The target is a CBM6 domain-containing protein from Halobacteria: MSHRANYATLYLGVQLAPERRVLDLDWATNVGDTTDVYEFEVPTDDAQDAYVGLQAFDVGEYGHEIEVNGEPLSGFDIPPNDGWQYWVDTLTDVTLREGTNTLRIRRDPDSRDAFAVGTVTVHWKEPDGSI

The starting antibody Fv, numbered sequentially along its heavy (H:) and light (L:) chains, is: VH: QVQLQQPGAELVRPGASVKLSCKASGYSFKYYYMNWFKQRPDQGLEWIGRINPKNGETHYNQKFKDKAILTVDRSSSTAYMQLSSLTSEDSAVYYCTRQKVGRFIIPRLYYWGQGTSVTVSS VL: DVVMTQTPLSLPVSLGDQASISCRSSQTVLQINGDSNLHWYLQKPGQSPKLLIYKASSQASGVPDRFSGSGSGTDFTLKISRVEAEDLGVYFCSQIGPDSVTFGGGTKLEIK

A model of the two together, with the target as the first chain:
């Protein structure tokens, strides 16, 4: 059976910061500890080998979370880095569903870390012609 | 928001058992350890143990291994601690507190229950 | 087990004073990644503990900047630059290991 790659792109463009740590970024509105829920469409109930990629800016600490369909990703651990980075993680404990799926990012509320998120992509393989 | 709800007080007789509850809300219960602590009046905190709600695995302070049993009910997002063979030495406030799990995370305890005051009357 | 020893046991202050509390561990709490497994809590009367500082020097969210932590290895210090009435209570240091979680005996910060 043939498979093909597919993906969804989510344009967040926000920062997650405690009030006293807001980054001086004109393009990134501060949303506090949690983003809105972002929706994306998956055209199959047989999505395989899924992974997420995200642009992150000024991550200072481990401990932030990404949720897919309400479940935090196991092993999500964006390393601290000054400036922009691109991070990729697999969706090993989360199943993508046909139709509307959700994504949300959470700042570690224990910490004072402030960071921004640019674009997020979700990738999967699907059976050829399953659209 | 994250909340850990504990009953305020329990009055029990010597020799009896008590089962203390810690009802969690505002987060995905099975992905965080639950720790339990004992604090006698005007004293420090003693760690009793922790439980992983994902698989039920426990780790106990050796001092409490014959005193406490930790369990969870994932369907109700509730952690439990049963204390047995109660004596006056067991009169204390008991706290639950959750612990984030992560490969690179240094553990710390940010969210605490309000504590249950257990009084063992003789 | 890792024993945590705090000094002083009681620290009387006037409001506006600087306060300094020491914590010593019986063995190093330095982790392989360079972070210290050493945290500071404040417990006010009738309340549960509140995390102030984690990893020796990182301020927890919602904690005023007048609280700072320092130290490494086995010797650690919590400082309060100007004590306010809301800072009164008992301070604990702690470490959280895989098989052992220990707190210091506490330091009571109180008005002279």
């Amino acid at each position: 059976m043939s498979h093909r790659a597919n993906y969804a792109t989510l344009y967040l463009g926000v920062q997650l910061a405690p009030e006293r740590r807001v980054l001086d970024l004109d393009w990134a509105t501060n949303v506090g500890d949690t983003t809105d829920v972002y929706e994306f469409e998956v055209p199959t109930d047989d999505a395989q080998d899924a992974y997420v990629g995200l642009q992150a800016f000024d991550v200072g600490e481990y401990g932030h979370e990404i949720e897919v369909n309400g479940e935090p990703l196991s092993g999500f651990d964006i390393p601290p880095n000054d400036g922009w980075q691109y991070w990729v993680d697999t969706l090993t404990d989360v199943t993508l569903r046909e139709g509307t799926n959700t994504l949300r990012i959470r700042r570690d509320p224990d910490s004072r870390d402030a960071f921004a998120v640019g674009t997020v992509t979700v990738h999967w393989k699907e059976p050829d012609g399953s659209i | 928001q994250v909340q850990l709800q504990q009953p305020g007080a329990e009055l029990v007789r010597p020799g009896a058992s008590v089962k203390l509850s810690c009802k969690a809300s505002g987060y995905s219960f099975k992905y965080y350890y639950m720790n339990w602590f004992k604090q006698r009046p005007d004293q420090g905190l003693e760690w009793i143990g922790r439980i992983n709600p994902k698989n039920g695995e426990t780790h106990y302070n050796q001092k409490f291994k014959d005193k406490a049993i930790l369990t969870v009910d994932r369907s109700s997002s509730t952690a439990y601690m049963q204390l047995s063979s109660l004596t006056s030495e067991d009169s204390a406030v008991y706290y639950c507190t959750r612990q984030k799990v992560g490969r690179f995370i240094i553990p710390r305890l940010y969210y605490w229950g309000q504590g249950t005051s257990v009084t063992v009357s003789s | 087990d890792v024993v945590m020893t705090q000094t002083p046991l009681s620290l009387p202050v006037s409001l506006g004073d600087q306060a300094s509390i020491s914590c010593r561990s019986s063995q190093t709490v330095l982790q392989i990644n360079g972070d210290s497994n050493l945290h500071w809590y404040l417990q006010k009367p009738g309340q549960s503990p509140k995390l102030l500082i984690y990893k020796a020097s990182s301020q927890a969210s919602g904690v005023p900047d007048r609280f700072s932590g320092s130290g490494s290895g086995t010797d650690f210090t919590l400082k309060i630059s100007r004590v306010e009435a809301e800072d009164l209570g008992v301070y604990f240091c702690s470490q959280i290991g895989p098989d052992s979680v220990t707190f210091g005996g506490g330091t009571k910060l109180e008005i002279k």

All structures and binding changes described here are computational predictions, not observations.

The binder bearing H:Y31K/H:K54E is predicted to engage the target less tightly than the starting sequence does. In CDR-H1, H:Tyr31 hydrogen-bonds to target Glu71 and rests against Pro72 (target residues carry no prefix), while H:Lys54 in CDR-H2 only grazes Asp93. The mutant cannot be placed reliably on the target. Loss of the tyrosine ring is a plausible cause, although the two effects are not separated. The starting design remains the parent sequence.

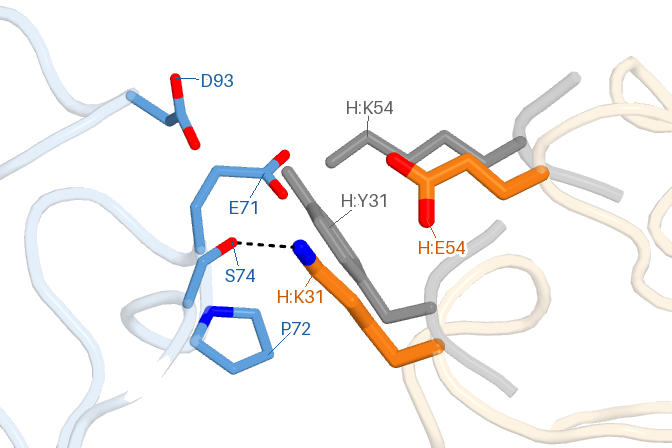
H:Y31K/H:K54E near Glu71, Pro72 and Asp93, with old side chains in gray, new ones in orange and target residues in blue. The close-ups each come from a single predicted structure, whose polar contacts are dashed; the text goes by what most predictions agree on, which may be fewer bonds.

For the H:R108T/L:Q59Y mutant, the computed affinity declines sharply. H:Arg108 in CDR-H3 forms salt bridges with Asp108 and Asp110, and L:Gln59 in CDR-L2 hydrogen-bonds to Arg112 on the same target loop. Threonine cannot supply that positive charge, and tyrosine may fit poorly in place of glutamine. No dependable binding mode emerges, and neither edit is kept.

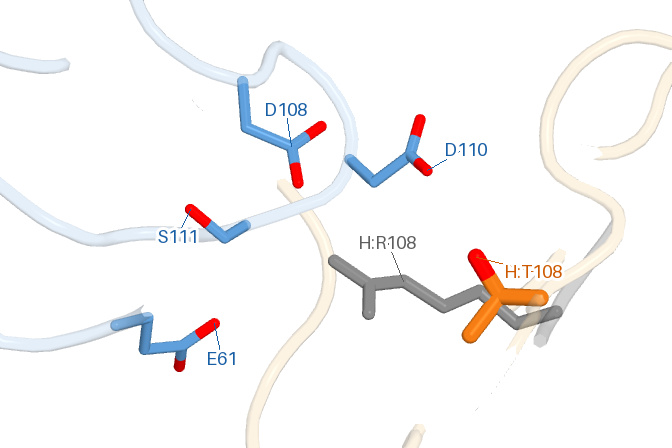
H:R108T, overlaid on the parent pose, with Glu61, Asp108 and Asp110.

Under H:Y32D/L:Y54F, the predicted affinity moves far downward. H:Tyr32 hydrogen-bonds to Glu65, and the framework residue L:Tyr54 to Glu61. Aspartate would set one negative charge near another, while phenylalanine keeps the ring but lacks the hydroxyl donor. Either could explain the loss, but the mutant's geometry is uncertain. The parent sequence stands.

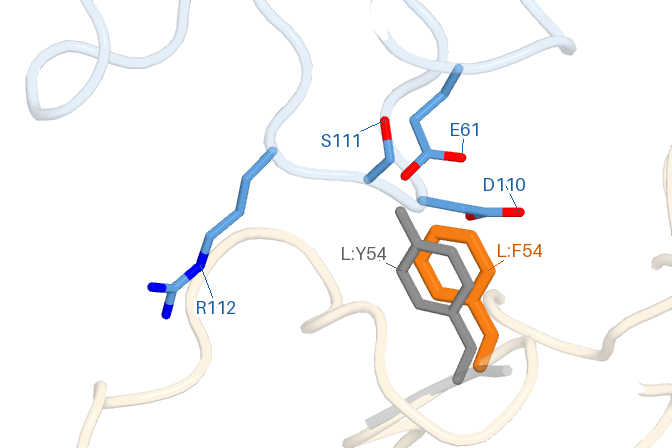
L:Y54F beside Glu61, Ser111 and Arg112.

With H:S28F/H:Y110W, the result is a tighter predicted binder than the parent sequence. H:Ser28 touches only Pro72, whereas phenylalanine also reaches Glu67. In CDR-H3, tryptophan keeps the tyrosine's contact with Asp110 and adds Ser111. Nearby, H:Arg98 takes over the Asp110 salt bridge from H:Arg108, which now bonds to that residue's backbone, and the light chain loses some packing on Ser111 and Arg112. The larger side chains probably help by covering more surface, though neither can be credited alone. Both edits enter the parent sequence.

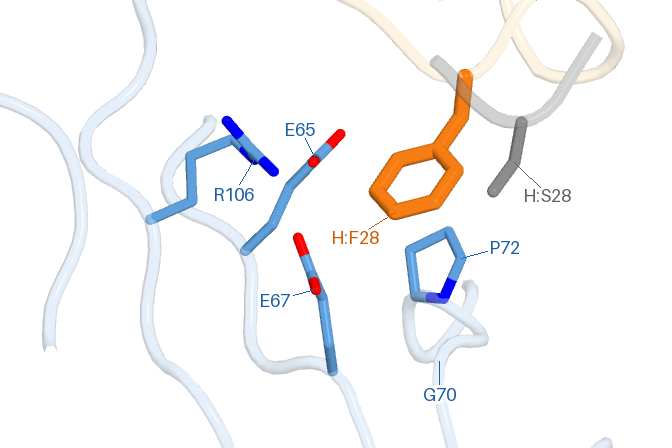
H:S28F with Glu67, Gly70 and Pro72.

For modelled binding to the target, H:K100R/H:W110Y is strongly detrimental. H:Lys100 hydrogen-bonds to the Gly63 backbone, lies against Gly63 and Asp108, and pairs with Glu65. Arginine preserves the charge, but its broader tip may suit this site less well, and the return to tyrosine shrinks the ring that meets Asp110 and Ser111. The mutant has no trustworthy pose in which to check either idea, and it is dropped.

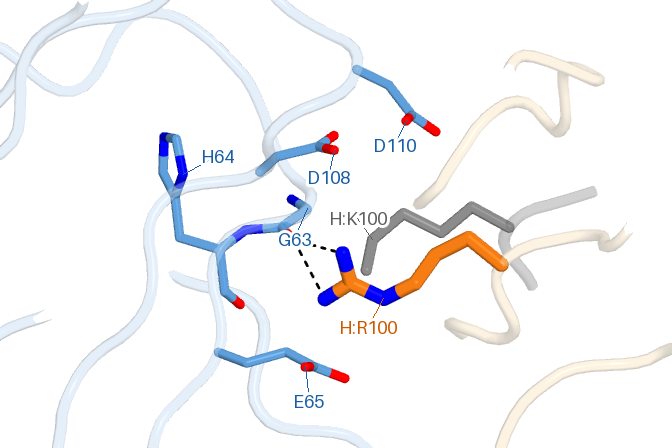
H:K100R among Gly63, Glu65 and Asp108.

Per the model, H:Y111L greatly impairs recognition of the target. H:Tyr111 in CDR-H3 hydrogen-bonds to the Pro109 backbone and sits against Pro109 and Asp110. Leucine makes no lasting contact, and neighbouring H:Trp110 trades Ser111 for Pro109. This single edit suggests that the target loop needs the tyrosine's reach, its hydroxyl or both, and tyrosine stays.

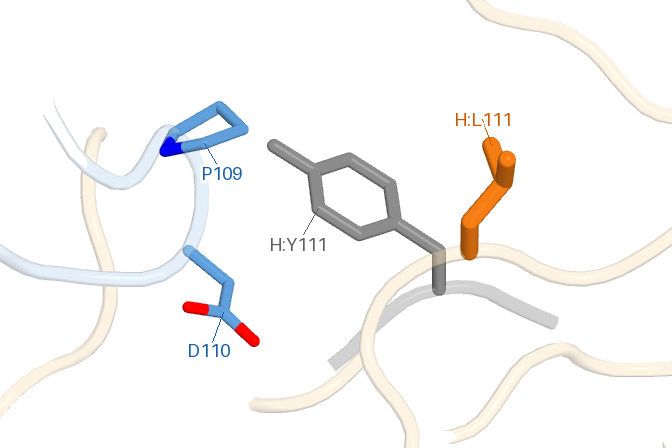
H:Y111L next to Pro109 and Asp110.

The binder bearing L:Y54N/L:Q59Y is expected to engage the target far less tightly than the parent sequence does. L:Tyr54 now links Glu61 and the Arg112 backbone through hydrogen bonds, and L:Gln59 also bonds to Arg112. Asparagine is polar but may be too short to span that gap, while tyrosine replaces a flexible amide with a bulky ring. The new contacts cannot be assigned, and both edits are discarded.

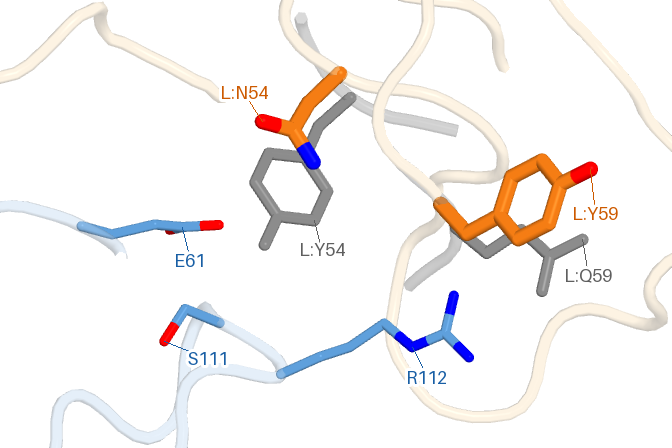
L:Y54N/L:Q59Y with Glu61, Ser111 and Arg112.

For the H:Y31V/L:Q59T mutant, the predicted affinity declines steeply. Valine cannot reproduce the hydrogen bond from H:Tyr31 to Glu71 and offers Pro72 less surface. Threonine may fall short of Arg112, which glutamine reaches. These explanations rest on the parent's contacts, since the mutant's placement is unresolved. Neither edit is retained.

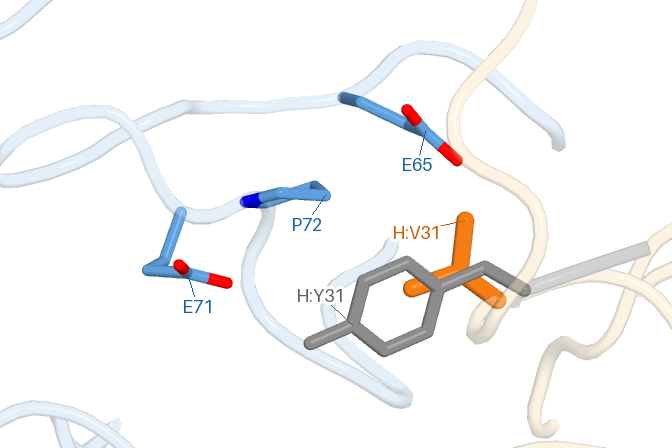
H:Y31V near Glu65, Glu71 and Pro72.

Under H:Y32F/H:F104M, the computed affinity moves markedly downward. The first edit removes the hydroxyl that H:Tyr32 offers Glu65. The second exchanges the CDR-H3 ring lying against Tyr62 and Asp77 for a flexible chain. Both preserve hydrophobic bulk, which appears insufficient at one site or both, but no reliable complex is available to show which. The parent sequence is unchanged.

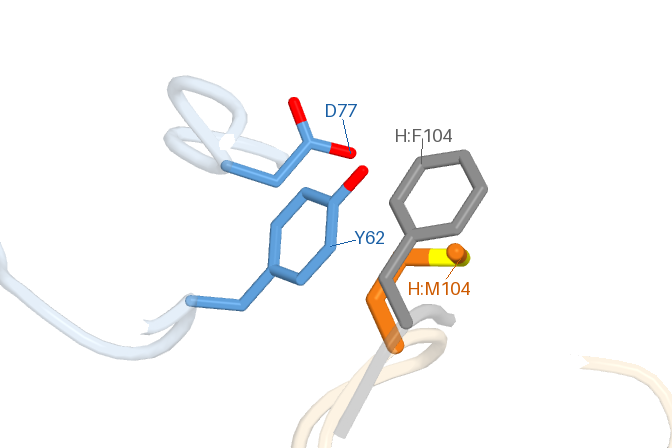
H:F104M beside Tyr62 and Asp77.

The next edit is L:S61D, and it yields a tighter predicted binder than the parent sequence. In the parent, this CDR-L2 serine only brushes Ser111 and Arg112, whereas aspartate settles against Pro18. A negative charge may suit a region containing Arg20 and Arg112, but no new salt bridge appears, so the contacts explain the gain only in part. The edit is carried forward.

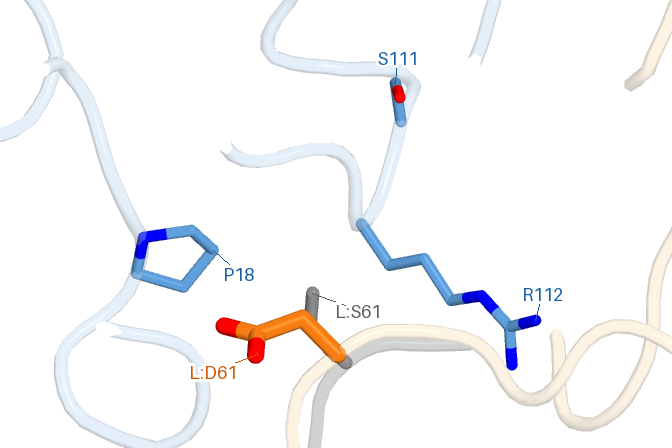
L:S61D with Pro18, Ser111 and Arg112.

On this updated parent sequence, H:K100R/H:W110Y is again strongly detrimental to predicted binding. This time the contacts can be read: arginine keeps the bonds to Gly63 and Glu65 and adds a salt bridge with Asp108, and H:Ile105 gains contact with Gly63. However, H:Tyr110 does not reach Ser111, and H:Tyr111 loses its hydrogen bond to the Pro109 backbone. A weaker hold on that loop may outweigh the extra charge pair, although the blame cannot be apportioned. Both edits are rejected.

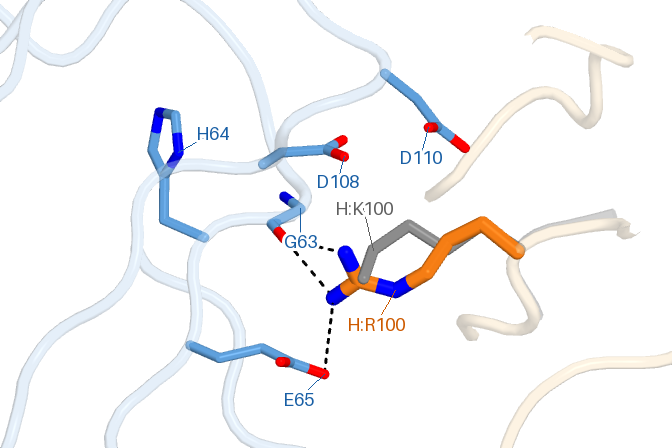
H:K100R with Gly63, His64, Glu65 and Asp108.

Per the model, H:G102R/H:I105V enhances recognition of the target. H:Gly102 in CDR-H3 has no stable partner. Arginine there hydrogen-bonds to the backbones of Gly63, His64 and Phe76 and forms a salt bridge with Asp77, a good match for a positive group with several donors. Valine simply maintains the isoleucine's contact with Tyr62, so the contacts point toward arginine without isolating it. Both edits join the parent sequence.

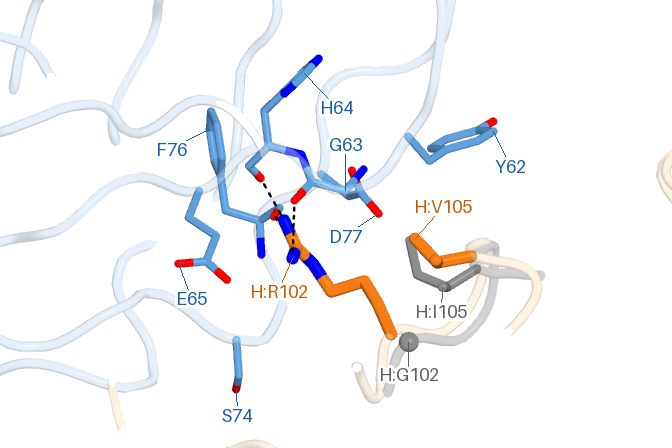
H:G102R/H:I105V among Tyr62, Gly63, His64, Phe76 and Asp77.

The binder bearing H:R102G is predicted to engage the target less tightly than the parent sequence does. Glycine gives up the backbone bonds and the Asp77 salt bridge. Elsewhere, the links from H:Tyr32 to Glu65, H:Lys100 to Asp108 and H:Val2 to Pro109 disappear, although H:Tyr111 gains contact with Asp110. Because H:Val105 remains, this reversal isolates a benefit of arginine, which may also steady the surrounding interface. H:Arg102 is kept.

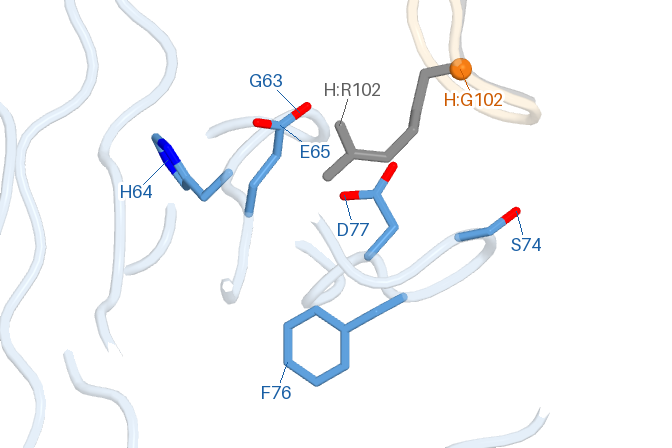
H:R102G near Gly63, His64, Phe76 and Asp77.

For the H:R102Q/L:Y54L mutant, the modelled affinity declines greatly. Glutamine can donate hydrogen bonds but has no charge to pair with Asp77, and leucine cannot make the bonds from L:Tyr54 to Glu61 and the Arg112 backbone. Anchors on both chains are probably weakened, though the mutant finds no convincing orientation. It is set aside.

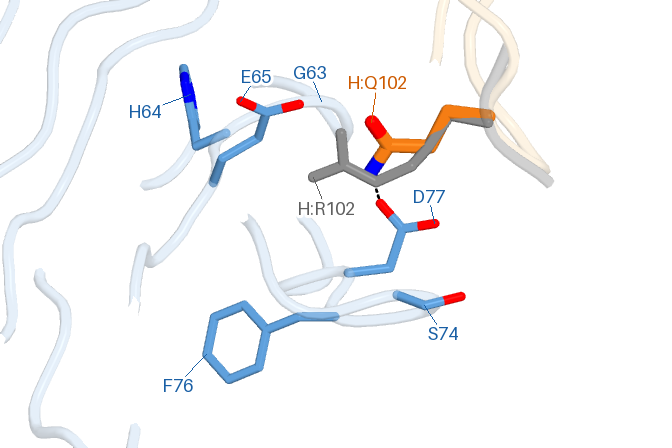
H:R102Q with Gly63, His64, Phe76 and Asp77.

Under H:K30W/H:R108H, the predicted affinity moves downward. Neither lysine nor tryptophan at H:30 holds a contact with the target. Histidine preserves the bond from H:Arg108 to the Asp110 backbone but loses its salt bridges with Glu61 and Asp108. H:Val2 also leaves Pro109, while H:Tyr111 picks up Asp110. A shorter, mostly neutral side chain in this acidic patch is the likelier cause, and neither edit is adopted.

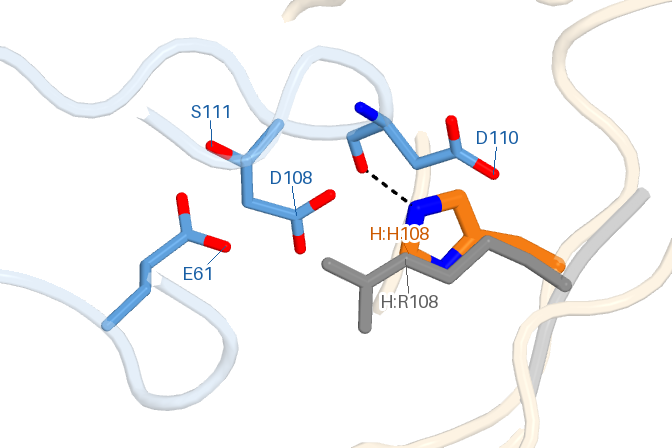
H:R108H beside Glu61, Asp108 and Asp110.

With H:F28Y/H:R108D, the result is a far looser predicted binder than the parent sequence. Tyrosine adds a hydroxyl to the ring that lies on Glu67, Gly70 and Pro72, and aspartate reverses the charge facing Glu61 and Asp108. Repulsion would fit the losses in the other mutants lacking H:Arg108, but the pose is uncertain and the hydroxyl's own effect is unknown. The parent sequence is retained.

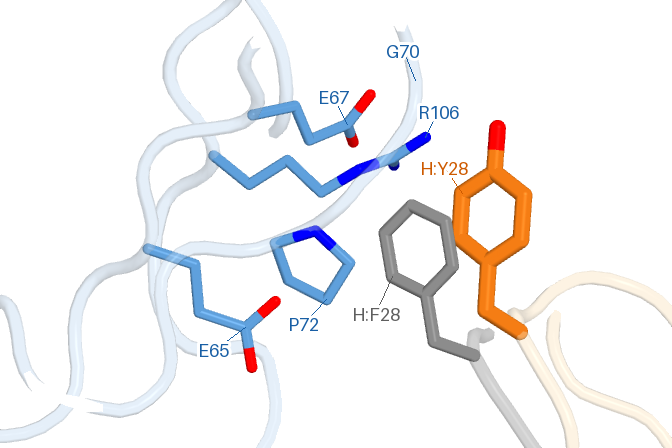
H:F28Y, overlaid on the parent pose, with Glu67, Gly70 and Pro72.

The best design carries H:S28F/H:G102R/H:I105V/H:Y110W/L:S61D and is predicted to bind far better than the starting Fv: VH: QVQLQQPGAELVRPGASVKLSCKASGYFFKYYYMNWFKQRPDQGLEWIGRINPKNGETHYNQKFKDKAILTVDRSSSTAYMQLSSLTSEDSAVYYCTRQKVRRFVIPRLWYWGQGTSVTVSS VL: DVVMTQTPLSLPVSLGDQASISCRSSQTVLQINGDSNLHWYLQKPGQSPKLLIYKASSQADGVPDRFSGSGSGTDFTLKISRVEAEDLGVYFCSQIGPDSVTFGGGTKLEIK

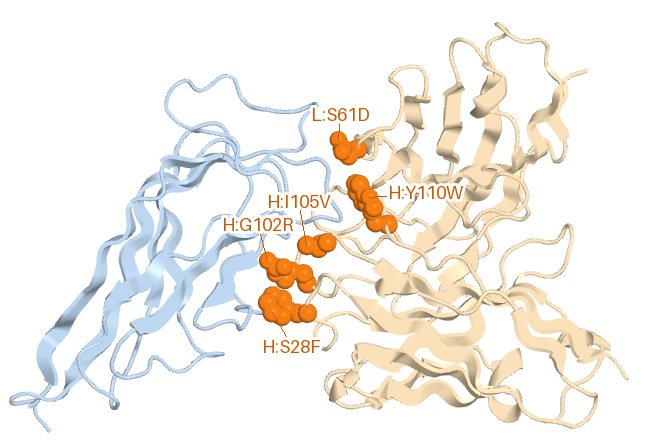
The final complex, with the target in pale blue, the binder in pale orange and side chains that differ from the start as orange spheres.

The predictions favor a positively charged CDR-H3 against this largely acidic, loop-rich surface. H:Arg102 meets Asp77 and nearby backbone groups, H:Lys100 pairs with Glu65 and Asp108, H:Arg108 with Glu61 and Asp108, and H:Arg98 with Asp110. Around these charges, the favored design has hydrogen-bonding tyrosines at H:31, H:32, H:111 and L:54. It also has aromatic packing from H:Phe28 on Pro72, H:Phe104 on Tyr62 and H:Trp110 on Asp110 and Ser111, together with L:Asp61 beside Pro18.

Single edits support H:Arg102, H:Tyr111 and L:Asp61, while the other preferences are inferred from paired edits or contacts alone. The predictions argue against removing or reversing the CDR-H3 charges, stripping interface tyrosines of their rings or hydroxyls, and replacing L:Gln59. Even conservative exchanges call for caution, particularly arginine at H:100 combined with tyrosine at H:110.